The target is a DUF4327 domain-containing protein from Nostocales: MIQQVIHPMVKLQHNVQSLIESNIIKSDDKIWKIALLYGDEWQYWKQELLDFGFSTQDPIGDLLAVETWDDE

The starting binder is a nanobody (VHH): EVQLVESGGGLVQAGGSLRLSCAASGSYILSANLRWYRQAPGKQRELVASIAGNGRTLYVDSVKGRFTISRDNAENTLYLQMNSLKPEDTAVYYCWDREGEDSDIVYWGQGTQVTVSS

Structure prediction before any mutation:
């Protein structure tokens, strides 16, 4: 049986895309703006972003440009 | 002042390959997180590939499987191997270096032109 597991970064991208579609954030906002919306969970997501080479100073659009996340 | 210098661009036929290099001027040591961006005429600069300090690589979907980002710490050089080139890959390619893990200090190269003819 194959259990389908969504990569954590894909889940983050889906949530961020929903916020853009609701006009809460924009793609040219810096990633730290997401922290203002995530509260206690932000430290987990910040560490995941740093592990992939992102910074809280990167534009959200760069995060959304990645369509495949490999843990290799 | 830090200067990043790209090289290896040129004119190539579709299906061809190019290898881009990026080196830093002077004594600057390239940081842990490095990227390639590109900008086609009339378009915004877009992410192409990144390599993180732990060795993880990321690619945008349009180049995945065709491009390979790598670095050589002994040579203090960042590379982009571009295979199976397409006319839509035509752009100026820029290397990018963030000084520090979570800094707002970023260095850009001057760019190297890649032109892919059909």
């Amino acid at each position: 049986m194959i259990q389908q597991v969504i990569h954590p970064m894909v889940k983050l991208q889906h949530n961020v895309q929903s916020l853009i579609e609701s006009n809460i954030i924009k793609s040219d906002d810096k990633i730290w703006k997401i922290a203002l919306l995530y509260g206690d969970e932000w430290q987990y997501w910040k560490q995941e972003l740093l592990d992939f080479g992102f910074s809280t100073q990167d534009p959200i659009g760069d995060l959304l440009a990645v369509e495949t996340w490999d843990d290799e | 002042e830090v200067q990043l210098v790209e090289s290896g661009g040129g004119l190539v036929q579709a299906g061809g390959s190019l290898r881009l290099s990026c080196a830093a001027s002077g004594s600057y040591i390239l940081s842990a997180n490095l990227r390639w961006y590109r900008q086609a005429p009339g378009k915004q600069r877009e992410l192409v590939a990144s390599i993180a300090g732990n060795g993880r690589t990321l690619y945008v979907d349009s180049v995945k499987g065709r491009f390979t980002i790598s670095r050589d710490n002994a040579e203090n050089t960042l590379y982009l191997q571009m295979n199976s080139l397409k006319p839509e890959d035509t752009a100026v390619y820029y290397c990018w270096d963030r000084e520090g893990e979570d800094s707002d200090i970023v260095y850009w190269g001057q760019g190297t032109q890649v032109t892919v003819s059909s």

The site runs from target Lys46 to Glu72. It combines hydrophobic side chains (Leu50, Phe52, Phe54, Val66, Trp69) with many acidic ones, including Asp51, Asp58, Asp62 and Asp70, and contains a short strand from Glu67 to Asp70. Each chain is numbered sequentially, without an antibody numbering scheme, and every replacement is in the binder. All structures and binding outcomes here are computed predictions, not measurements.

What does Arg35Tyr do in CDR1? It is predicted to destabilize the complex greatly. Binder Arg35 forms salt bridges with target Asp58 and Asp62 and a hydrogen bond to the Gly53 backbone. The candidate cannot be placed reliably, but losing a positive charge beside these acids is a likely cause. The starting design remains the running best.

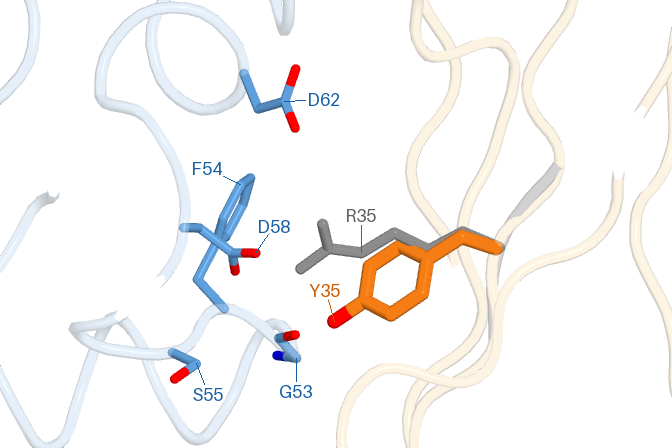
Arg35Tyr is overlaid on the earlier pose near target Gly53, Asp58 and Asp62, with the old side chain gray, the new one orange and target residues blue. The close-ups each come from a single predicted structure, whose polar contacts are dashed; only those that persist from model to model count as bonds in the text.

How do Arg56Met in CDR2 and Asp102Gln in CDR3 fare together? Strong destabilization is predicted. Binder Arg56 rests against target Phe52, while binder Asp102 pairs with target Lys46 and hydrogen-bonds to Ser55 and Thr56. Both replacements remove a charge, and with no dependable pose, neither can be singled out.

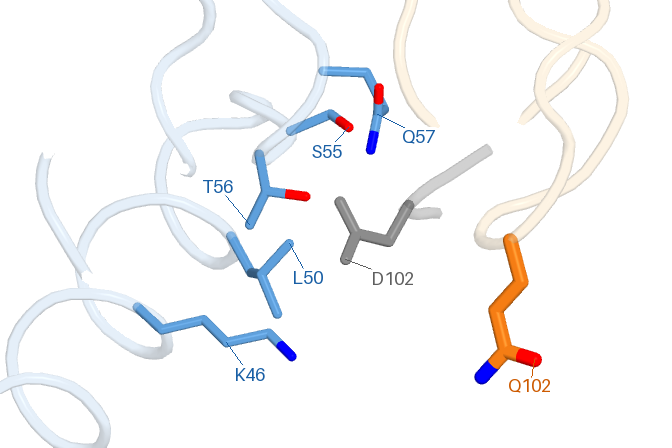
Asp102Gln is overlaid on the earlier pose near target Lys46, Ser55 and Thr56.

What follows from Thr57Lys in CDR2? It is predicted to stabilize the complex and becomes the running best. Binder Thr57 has no steady contact, whereas Lys57 makes a backbone-to-backbone hydrogen bond with target Asp70. Binder Arg56 also gains a salt bridge to target Asp51. A backbone bond does not require lysine, so the benefit may come from loop positioning or added positive charge near an acidic surface.

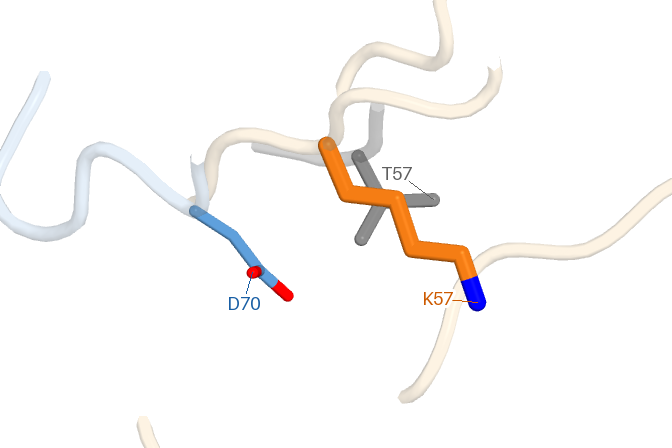
Thr57Lys is shown with target Asp70.

Does Ser31Gly in CDR1 matter? It is predicted to destabilize the complex sharply. Neither residue holds a contact with the target, yet binder Ala52 loses target Phe52, and binder Arg56 loses target Asp51. Glycine may loosen CDR1 and unsettle the neighboring loop.

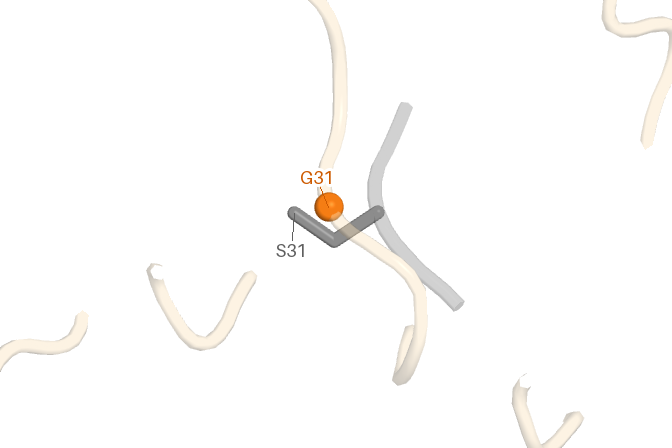
Ser31Gly is shown with no target residue close enough to draw.

What about Ser50Phe with Tyr59Asn in CDR2? The prediction is a much less stable complex. Binder Ser50 only grazes target Phe52, while the new ring lies against target Phe54. Asparagine gives up the tyrosine's packing and backbone pairing with target Thr68, though it still hydrogen-bonds to that residue. The binder's Arg56 salt bridge and Lys57 backbone bond also disappear, suggesting that CDR2 shifts.

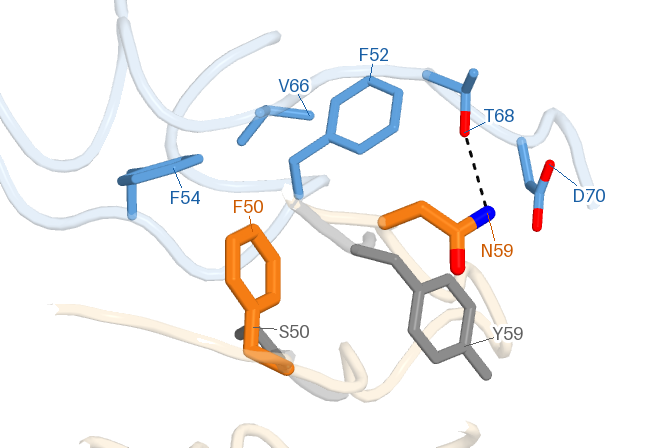
Ser50Phe and Tyr59Asn are shown with target Phe52, Phe54 and Thr68.

How does the complex respond to Leu58Met and Tyr59His in CDR2? The pair is predicted to destabilize it. Methionine keeps leucine's contacts with target Val66 and Trp69 but trades Phe54 for Phe52. Histidine preserves the backbone pairing and bonds to target Asp71, yet no longer packs against Thr68. That loss, or binder Arg56 switching from target Asp51 to Asp70, may outweigh the gains.

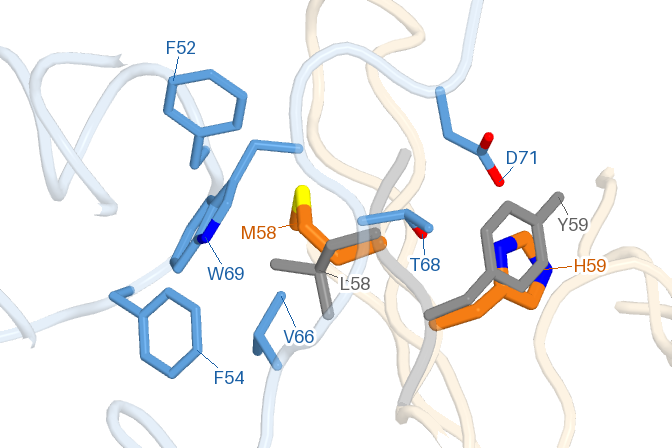
Leu58Met and Tyr59His are shown with target Val66, Thr68, Trp69 and Asp71.

What happens with Gly53Ser and Leu58Ala in CDR2? They are predicted to stabilize the complex, and both join Lys57 in the running best. Binder position 53 has no steady contact before or after. Alanine still touches target Val66 and Trp69, without reaching Phe54 as leucine does. A smaller side chain may fit more easily, or serine may stiffen the loop; the effects cannot be separated.

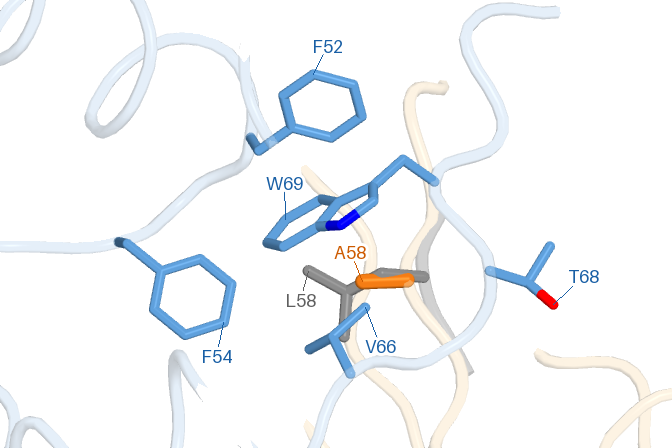
Leu58Ala is shown with target Phe54, Val66 and Trp69.

Where do Lys57Thr and Ala58Asn lead? They lead to a large predicted destabilization. Threonine keeps the backbone bond to target Asp70, but binder Arg56 loses its salt bridge to target Asp51. Asparagine adds a hydrogen bond to the target Phe52 backbone while placing a polar amide against Val66 and Trp69. Burying that amide and removing the lysine's charge are both plausible costs.

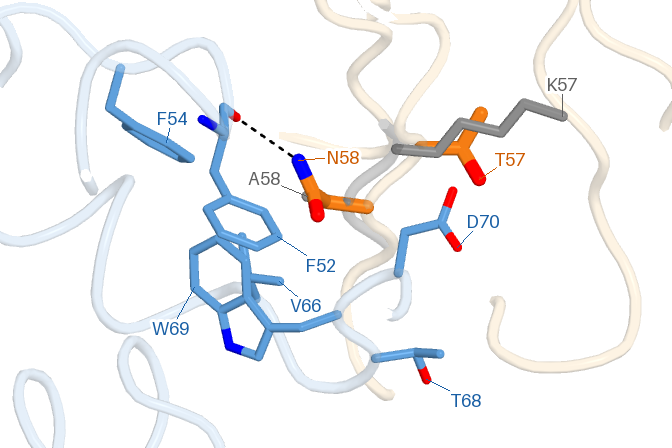
Lys57Thr and Ala58Asn are shown with target Phe52, Val66, Trp69 and Asp70.

What is the effect of Arg35Leu in CDR1 with Tyr59Met in CDR2? The complex is predicted to be strongly destabilized. Methionine retains the tyrosine's contacts with target Glu67 and Thr68. Leucine, however, merely brushes target Gly53 and cannot form arginine's salt bridge to Asp58, which makes it the likelier cause.

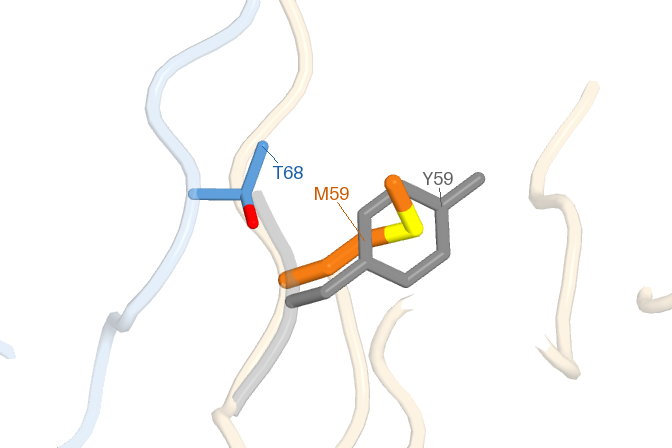
Tyr59Met is shown with target Thr68.

Do Ile29Thr and Leu34Gln in CDR1 make a difference? Together they are predicted to stabilize the complex, and both pass into the running best. Each exchanges a hydrophobic side chain for a polar one. Neither position steadily touches the target before or after, so the contacts do not explain the gain.

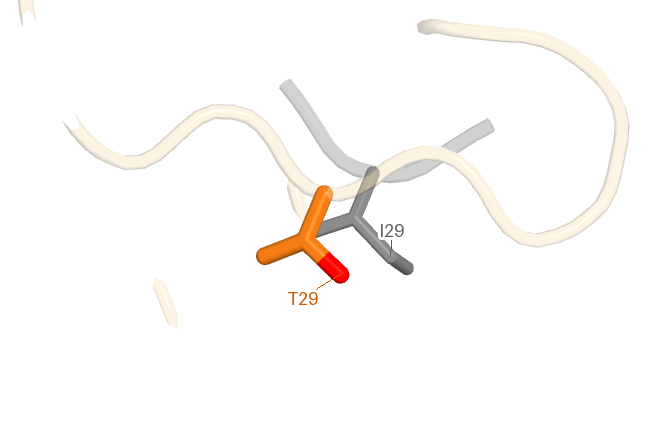
Ile29Thr is shown with no target residue close enough to draw.

How do Ser50Tyr and Ala52Trp fare in CDR2? Severe destabilization is predicted, with no trustworthy pose. Binder Ser50 lightly touches target Phe52 and Gly53, and binder Ala52 sits against that same phenylalanine. There is probably too little room for both aromatic rings.

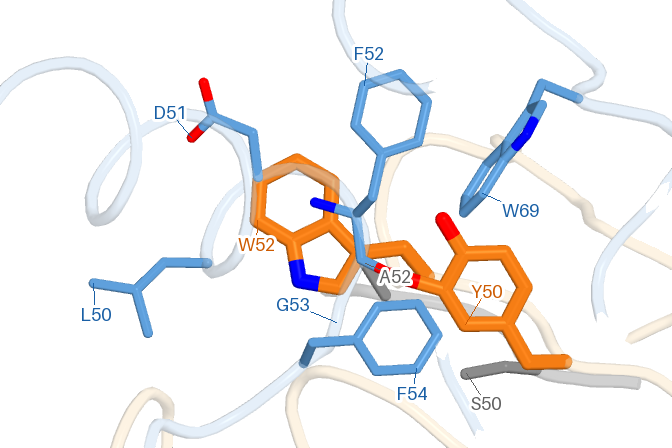
Ser50Tyr and Ala52Trp are shown with target Phe52, Gly53 and Phe54.

What comes of Lys57Leu in CDR2 with Arg98Thr in CDR3? This candidate is predicted to destabilize the complex greatly. Leucine keeps the backbone bond to target Asp70 and adds packing there. Binder Arg98 lies against target Ser55 and pairs with Asp58, and threonine does neither. Removing two positive charges probably suits this acidic site poorly.

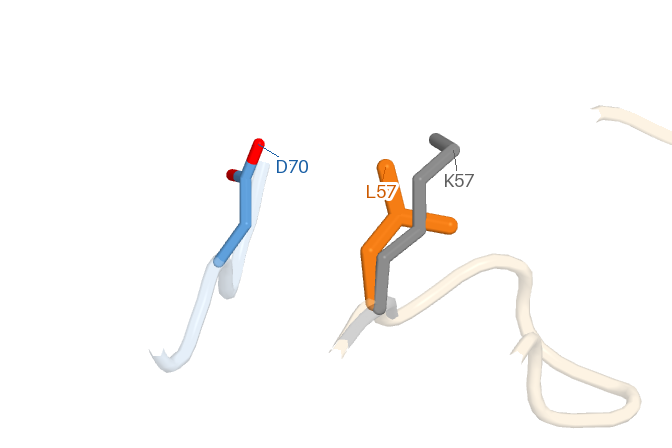
Lys57Leu is shown with target Asp70.

And if Lys57Leu comes with Arg98His? Again, a large destabilization is predicted. Leucine behaves as before, and histidine, shorter than arginine and mostly neutral, makes no steady contact. Binder Asp102 also loses target Lys46 and Leu50, and binder Asp104 loses target Gln57. Arg98 may therefore help anchor CDR3, though neither candidate separates its role from that of Lys57.

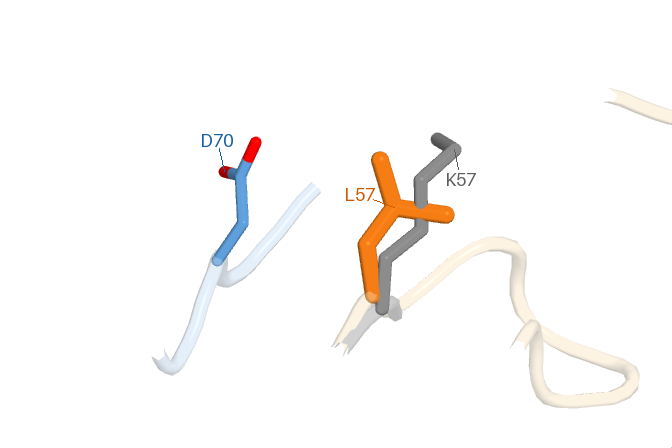
Lys57Leu is drawn beside target Asp70.

What do Arg35Tyr and Ala58Tyr do together? They are predicted to destabilize the complex heavily, and the binder's placement becomes uncertain. Arg35Tyr removes the charge that pairs with target Asp58 and is already costly alone in the starting design. Ala58Tyr may add crowding where alanine meets target Val66 and Trp69.

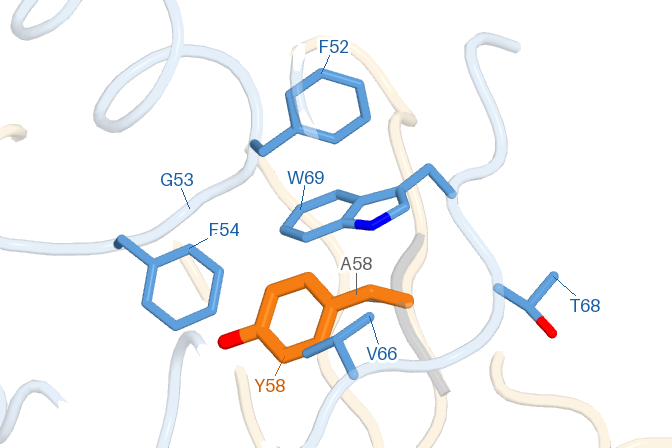
Ala58Tyr is shown with target Phe54, Val66 and Trp69.

Does Gly100Asp in CDR3 shift the balance? Predicted stability stays about the same, and the running best keeps glycine. Neither residue has a steady target contact. Binder Glu101 comes near the like-charged target Asp51, apparently at little cost.

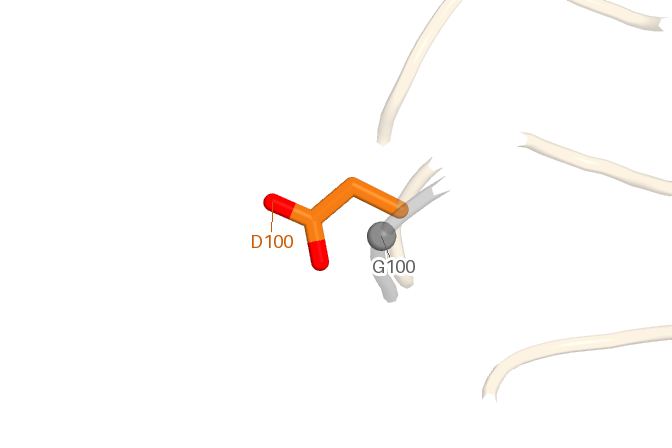
Gly100Asp is shown with no target residue close enough to draw.

What about Ala52Ile in CDR2 with Ser103Tyr in CDR3? The pair is predicted to destabilize the complex. Isoleucine contacts target Phe52 as alanine does, and binder position 103 only skims the target with either side chain. Binder Asn54 loses its hydrogen bond to target Asp51, and binder Arg56 trades its salt bridge there for a bond to the backbone. The branched isoleucine may be displacing the loop.

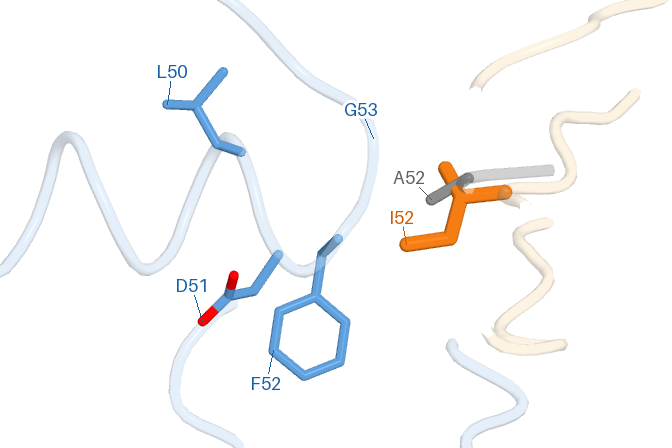
Ala52Ile is shown with target Asp51 and Phe52.

How does Asn54His in CDR2 compare? It leaves predicted stability essentially unchanged and is not carried forward. Asparagine's hydrogen bond to the target Asp51 backbone disappears, and histidine forms no steady contact in its place. That bond thus seems to contribute little.

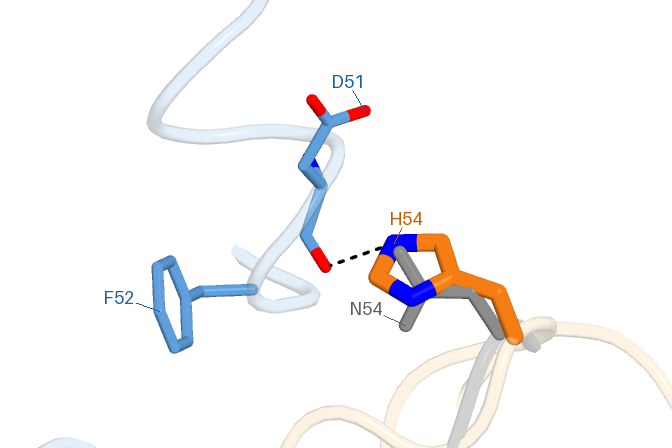
Asn54His is shown with target Asp51 and Phe52.

What does Ala52Pro do alone? A large destabilization is predicted. Proline touches target Asp51 and Gly53 in addition to alanine's partner, Phe52, so lost packing does not explain the result. Its ring restricts the backbone and removes an amide hydrogen, which may strain CDR2.

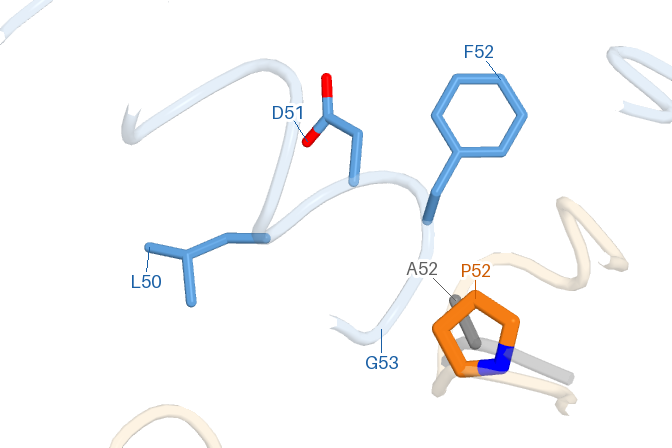
Ala52Pro is shown with target Asp51, Phe52 and Gly53.

How does Ala58Phe fare? It is predicted to destabilize the complex. The ring keeps alanine's contacts with target Val66 and Trp69 and reaches Phe54. Binder Arg35 gains a salt bridge to target Asp62 but loses its bond to target Gly53, and binder Tyr37 loses its hydrogen bond to target Asp62. The added bulk appears to disturb the neighboring polar contacts.

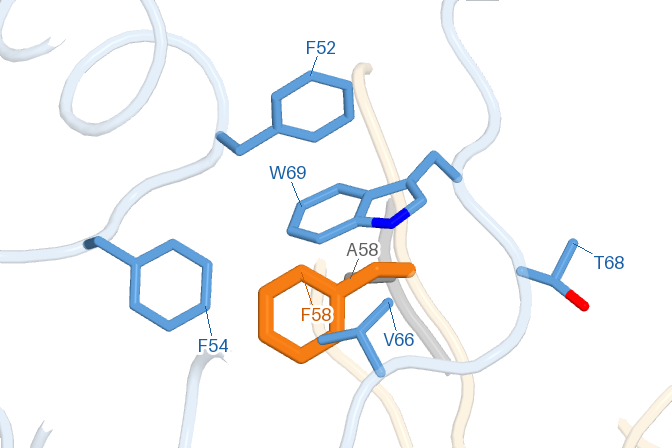
Ala58Phe is shown with target Phe54, Val66 and Trp69.

The overall best design carries Ile29Thr, Leu34Gln, Gly53Ser, Thr57Lys and Leu58Ala. Its interface is modelled with confidence, and its complex is predicted to be far more stable than the starting one.

Its sequence is: EVQLVESGGGLVQAGGSLRLSCAASGSYTLSANQRWYRQAPGKQRELVASIASNGRKAYVDSVKGRFTISRDNAENTLYLQMNSLKPEDTAVYYCWDREGEDSDIVYWGQGTQVTVSS

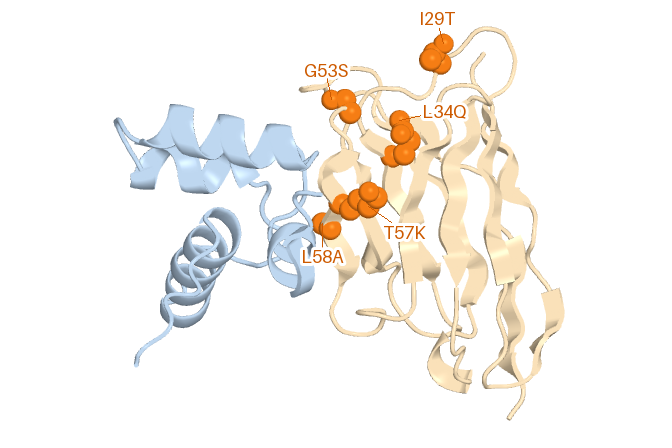
The whole final complex shows the target in pale blue and the binder in pale orange, with side chains that differ from the start as orange spheres.

Against this target, the predictions favor positive charges that reach the acidic surface. Binder Arg35 and Arg98 pair with target Asp58, and binder Arg56 with target Asp51, while binder Asp102 supplies the opposite charge for target Lys46. Every candidate that removes one of these fares much worse, although only Arg35 is replaced alone.

The predictions also favor a CDR2 that lies along the target strand, with binder Lys57 and Tyr59 bonding through their backbones to target Glu67, Thr68 and Asp70. Facing the hydrophobic patch, small binder residues do best among those tried: serine at 50 and alanine at 52 and 58. Away from direct contact, the predictions support keeping binder Ser31 and adopting Thr29 with Gln34. They argue against bulky side chains at binder positions 50, 52 and 58, proline at 52, glycine at 31, and neutral replacements for the charged anchors.